Variants of a nanobody against an HTH domain-containing protein

The target is an HTH domain-containing protein from Cytophagales.

Target sequence: MDFITYATRLEYLIDLARKDKIPSPHILGKKFECSERTVRRMINVLRDKGFVIKYDAKNQKYSCLKS

Starting nanobody, numbered sequentially along the chain: EVQLVESGGGLVQPGGSLTLSCAASGSDGIIGVMAWYRQAPGKKRELVAGIVLGIFTRYMDSVKGRFTISRDNAKNSVYLQMNSLRAEDTAVYYCAAVDYRRGRSYEYWGQGTLVTVSS

All structures and binding effects here are computed rather than measured, and may be mistaken.

Is it true, as my colleague thinks, that the Y100R/E107Y variant binds more poorly than the starting nanobody?

Prediction: No, it binds more strongly and becomes the incumbent, the design on which further mutations are made. In CDR3, Y100 rested against target E11, whereas R100 meets target Y12 and forms a salt bridge with D15. Position 107 touches target I4 before and after. Both the charge pairing and a less polar neighbor for I4 may help.

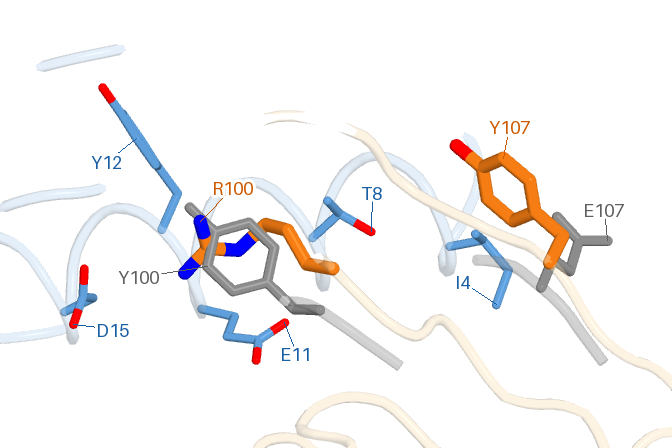
Y100R and E107Y near target I4, Y12 and D15, with old side chains gray, new ones orange and target residues blue. Throughout, dashed lines are the polar contacts of just the one model drawn; the text counts only contacts that most of the models share.

I'm tempted to drop G32S/I55Y from the panel. Would I miss a better binder?

Prediction: No, binding declines sharply. S32 in CDR1 gains a hydrogen bond to target E11, while Y55 in CDR2 leaves target K49 for F51 and a hydrogen bond to R18. These contacts do not explain so large a loss.

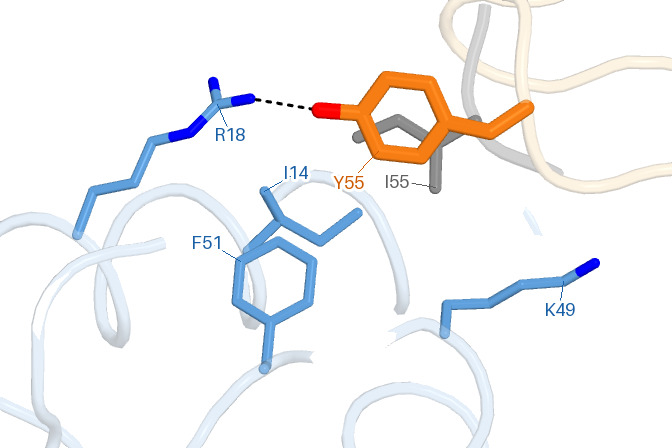
I55Y near target R18, K49 and F51.

Is V98M/R100K likely to reinforce the interaction?

Prediction: No, it likely undermines it. Binder position 98 shifts from target I4 to A7, and K100 only grazes target E11, giving up Y12 and the D15 salt bridge. Positive charge alone may not be enough here, though either mutation could be responsible.

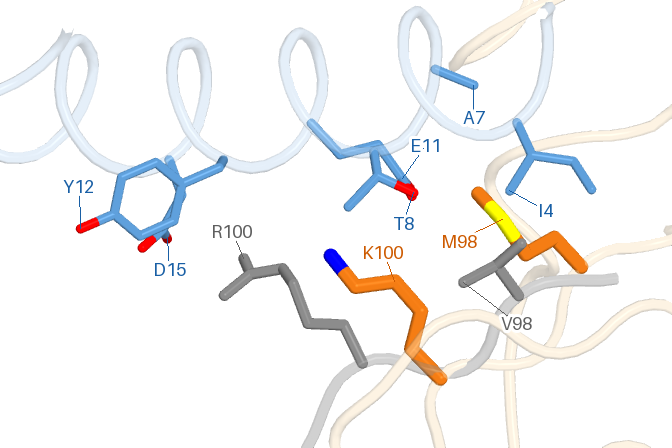
V98M and R100K near target I4, A7, Y12 and D15.

In your view, is A35L a gain or a loss for binding?

Prediction: Seemingly a large loss. The CDR1 alanine already touches target F3, and leucine reaches I4 as well. The extra bulk probably crowds a spot that a methyl group fills adequately.

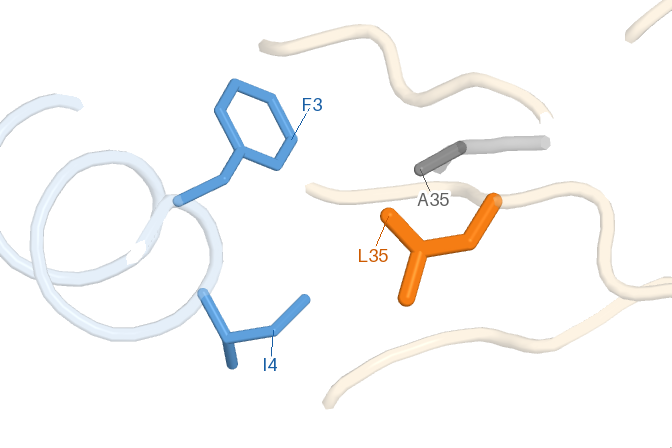
A35L beside target F3 and I4.

My colleague expects R58G/R100P to bind more poorly than the incumbent. Do you agree?

Prediction: Yes, far more poorly, and no reliable bound arrangement emerges. The mutations remove the arginine that lies against target F3 and Y6 and the one that pairs with target D15. Glycine and proline may also disturb the loops, one adding flexibility and the other restricting it.

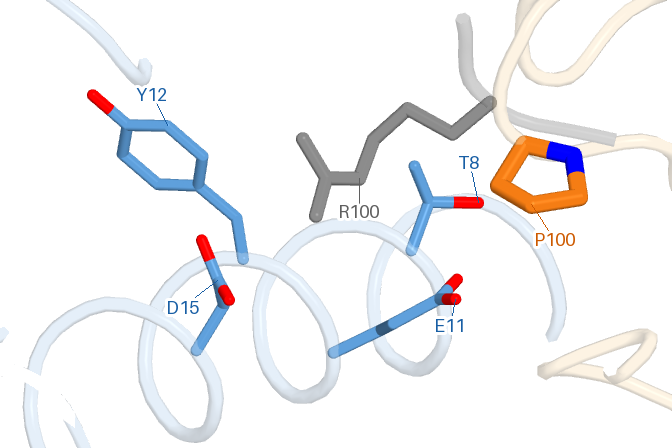
R100P with target E11, Y12 and D15.

Would leaving out G32L/F56A mean overlooking a better binder?

Prediction: No, binding falls steeply, and the nanobody cannot be placed with confidence. Alanine removes the CDR2 ring that covers target L10, I14, V45, L46 and K49, while leucine adds bulk near target E11. Either could be damaging.

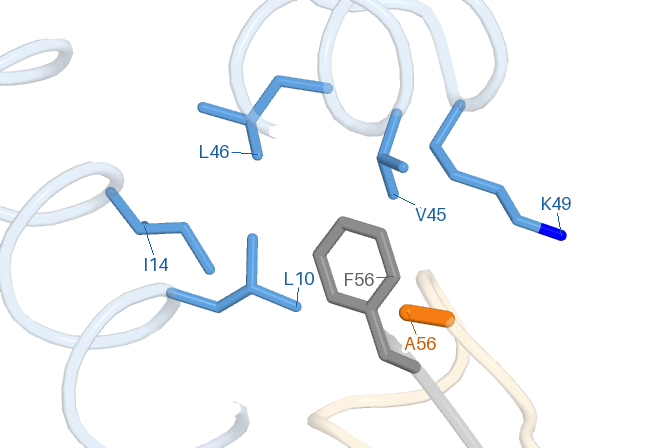
F56A with target L10, I14, V45, L46 and K49.

Should F56E be expected to strengthen the interaction?

Prediction: No, it likely weakens it. The glutamate keeps contact with target L10, hydrogen-bonds to Y6 and forms a salt bridge with K49, but loses I14, V45 and L46. The polar links apparently do not repay the loss of nonpolar contact.

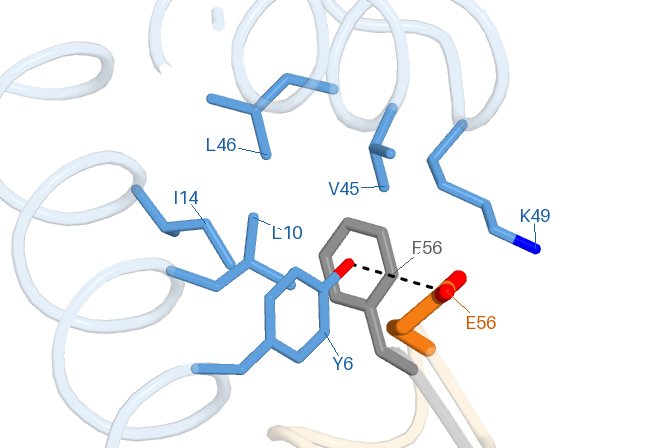
F56E near target Y6, L10 and K49.

Would you call G50F/V52R a gain or a loss?

Prediction: Seemingly a heavy loss, with no dependable model of the complex. In the incumbent's CDR2, G50 just brushes target F3 and V52 sits against target A7 and E11. There may be too little room for one or both larger side chains.

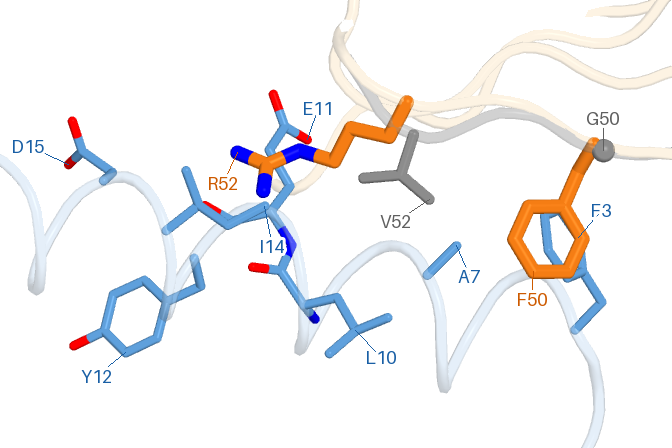
G50F and V52R, laid onto the incumbent's pose, near target F3, A7 and E11.

Does R100D bind more poorly than the incumbent, as my colleague believes?

Prediction: Yes, binding is weaker. The contact with target Y12 and the salt bridge to D15 disappear, and the aspartate lies close to target E11. Repulsion probably replaces attraction at this acidic patch.

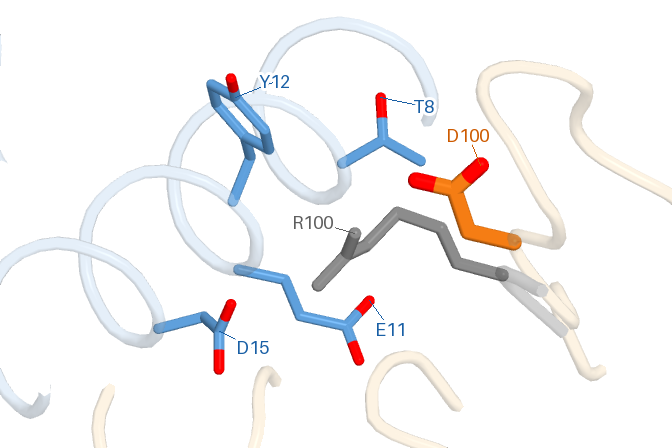
R100D near target E11, Y12 and D15.

If I drop G50V, do I lose a better binder?

Prediction: No, binding declines. Valine reaches target F3 and I4, where glycine made little contact, but binder A35 loses F3 and binder F56 loses target L46. The added side chain may nudge the interface out of its fit.

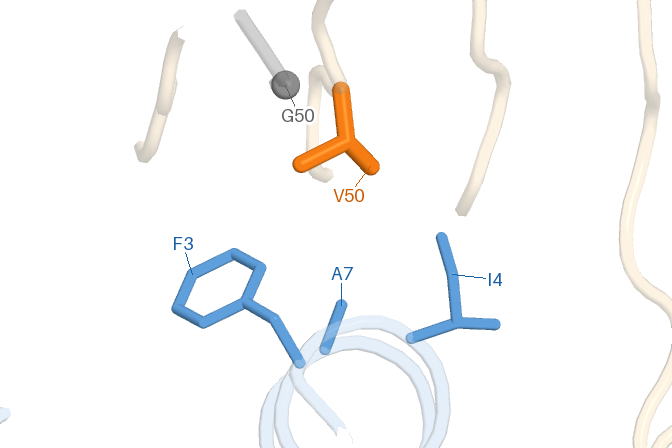
G50V near target F3, I4 and A7.

Is the interaction likely to be reinforced by G50S?

Prediction: No, it is likely much undermined, and the binding mode becomes uncertain. Serine is smaller than valine yet fares worse, so size is not the whole explanation. Burying a hydroxyl near target F3 may be costly.

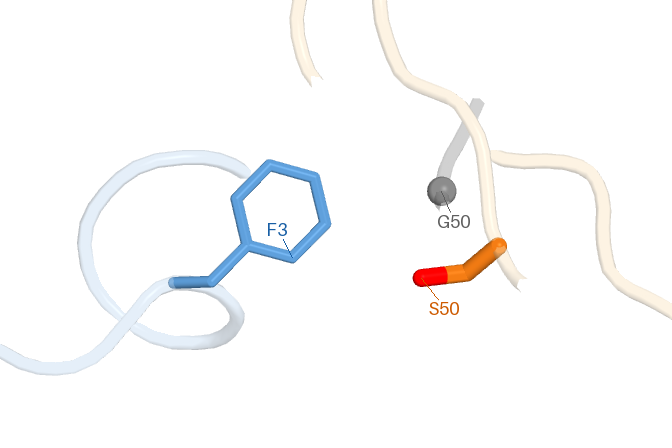
G50S with target F3.

Would you kindly tell me whether F56E/R58Y is a gain or a loss?

Prediction: Seemingly a loss. E56 keeps only target L10 and V45 of the phenylalanine's partners, and Y58 holds target F3 but lets go of Y6. F56E is unfavorable alone, and the tyrosine does not rescue it.

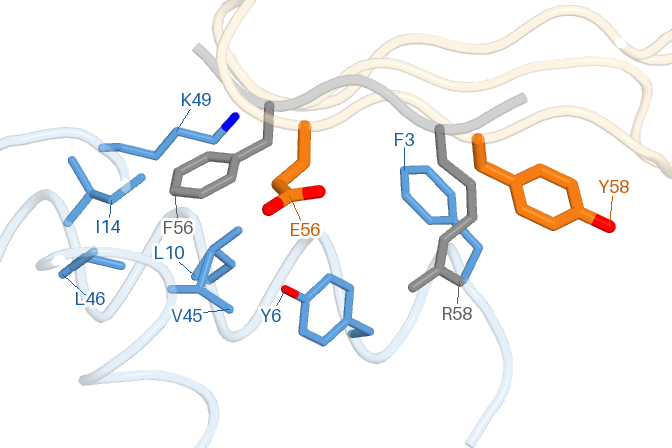
F56E and R58Y near target F3, Y6, L10 and V45.

My colleague thinks F56W binds more poorly than the incumbent. Is that so?

Prediction: No, it binds more strongly and is the new incumbent. Tryptophan keeps target L10 and exchanges I14, V45, L46 and K49 for F3 and Y6. Elsewhere, binder V33 and V98 gain target T8, and R100 gains target E11. The broader ring may suit its aromatic neighbors and seat the nanobody better along this helix.

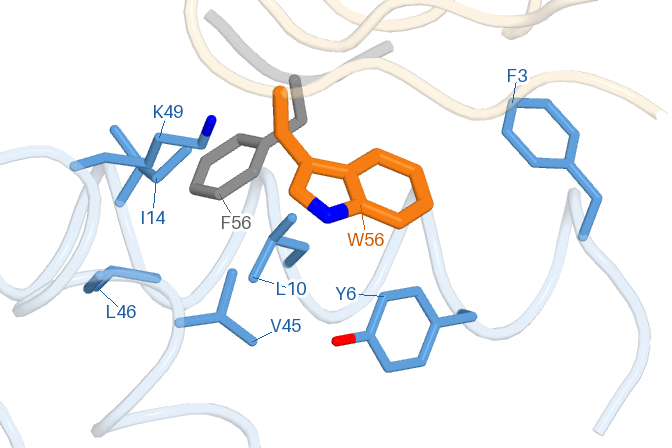
F56W near target F3, Y6, L10 and I14.

Suppose I cut L53Y from the panel. Would a better binder go with it?

Prediction: Yes, keep it; it binds better and becomes the incumbent. Tyrosine preserves the CDR2 leucine's contacts with target E11 and I14 and adds a hydrogen bond to D15. Binder V52 also reaches target L10, and R58 hydrogen-bonds to the backbone of target M1. The benefit plausibly comes from adding a polar link while retaining the packing.

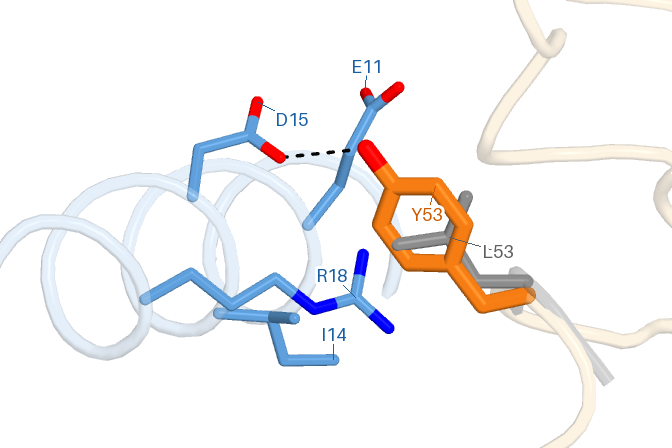
L53Y near target E11, I14 and D15.

Is V33W likely to strengthen the hold on the target?

Prediction: No, it likely loosens it. The CDR1 valine nestles against target F3, A7, T8 and E11. Tryptophan adds target I4 and hydrogen bonds to T8 and E11, and binder R104 gains salt bridges to target E11 and D15. However, binder G32, V52 and V98 lose their links to target E11, L10 and I4, respectively, suggesting that the ring displaces its neighbors.

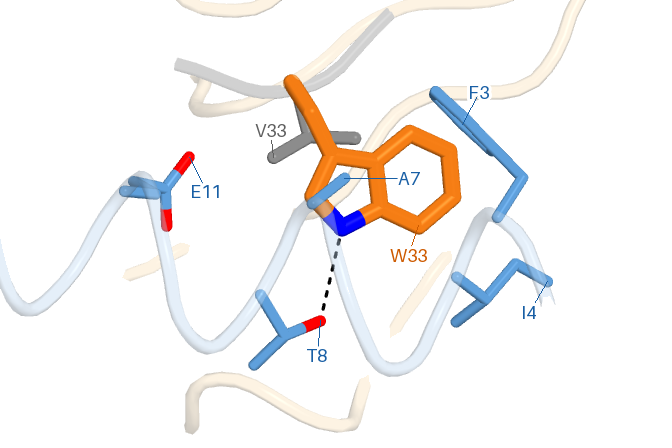
V33W near target F3, I4, A7, T8 and E11.

Do you see W56F/V98Y as a gain or a loss?

Prediction: Seemingly a loss. F56 leaves target F3 and Y6 and returns to the patch around I14 and V45, while Y98 keeps target I4 and adds T8. Undoing the favorable tryptophan is a plausible cause, but V98Y is not tested alone.

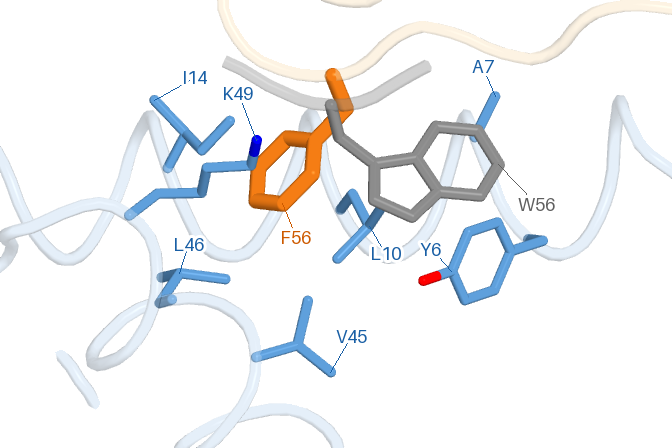
W56F near target Y6, L10, I14 and V45.

Is G32D a poorer binder than the incumbent, as my colleague suspects?

Prediction: Yes, much poorer, with no trustworthy placement on the target. The backbone of binder G32 hydrogen-bonds to target E11. Aspartate could repel that glutamate or strain a loop shape that depends on glycine.

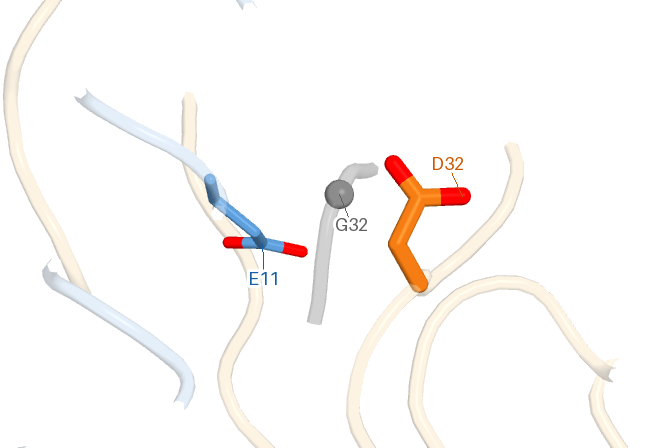
G32D with target E11.

The best design of the series carries L53Y, F56W, Y100R and E107Y. It is predicted to bind far better than the start, and its interface is modelled with confidence.

Final sequence: EVQLVESGGGLVQPGGSLTLSCAASGSDGIIGVMAWYRQAPGKKRELVAGIVYGIWTRYMDSVKGRFTISRDNAKNSVYLQMNSLRAEDTAVYYCAAVDRRRGRSYYYWGQGTLVTVSS

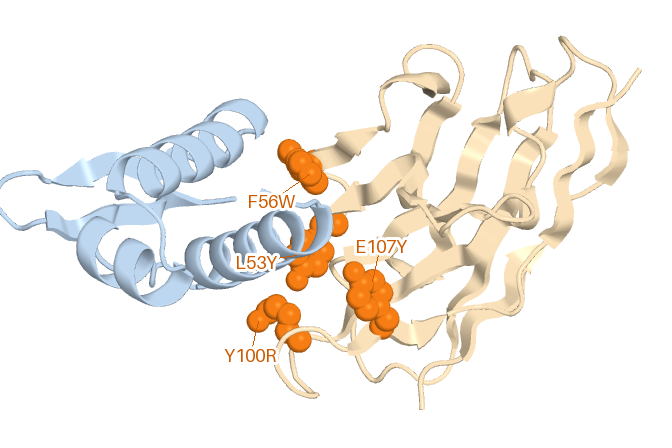
The final complex, with the target pale blue, the binder pale orange and side chains that differ from the start as orange spheres.

The predictions favor a binder that follows the chemistry of the target's first helix. Its hydrophobic stretch, F3, I4, Y6, A7 and L10, is best met by tryptophan at binder position 56 and compact side chains at V33, A35 and V52. Binder L47 and R58 help cover target F3, while V98 and Y107 cover target I4. Farther along, the acidic target residues E11 and D15 favor arginine at binder position 100 and a tyrosine at 53 that both packs and donates a hydrogen bond. Binder I55 rests against target I14, K49 and F51.

The predictions disfavor acidic side chains at binder positions 32, 56 and 100, extra bulk at 33 and 35, and every tested replacement of the glycines at 32 and 50. Added contacts often accompany weaker predicted binding, so a mutation is best judged by what it displaces as well as by what it touches.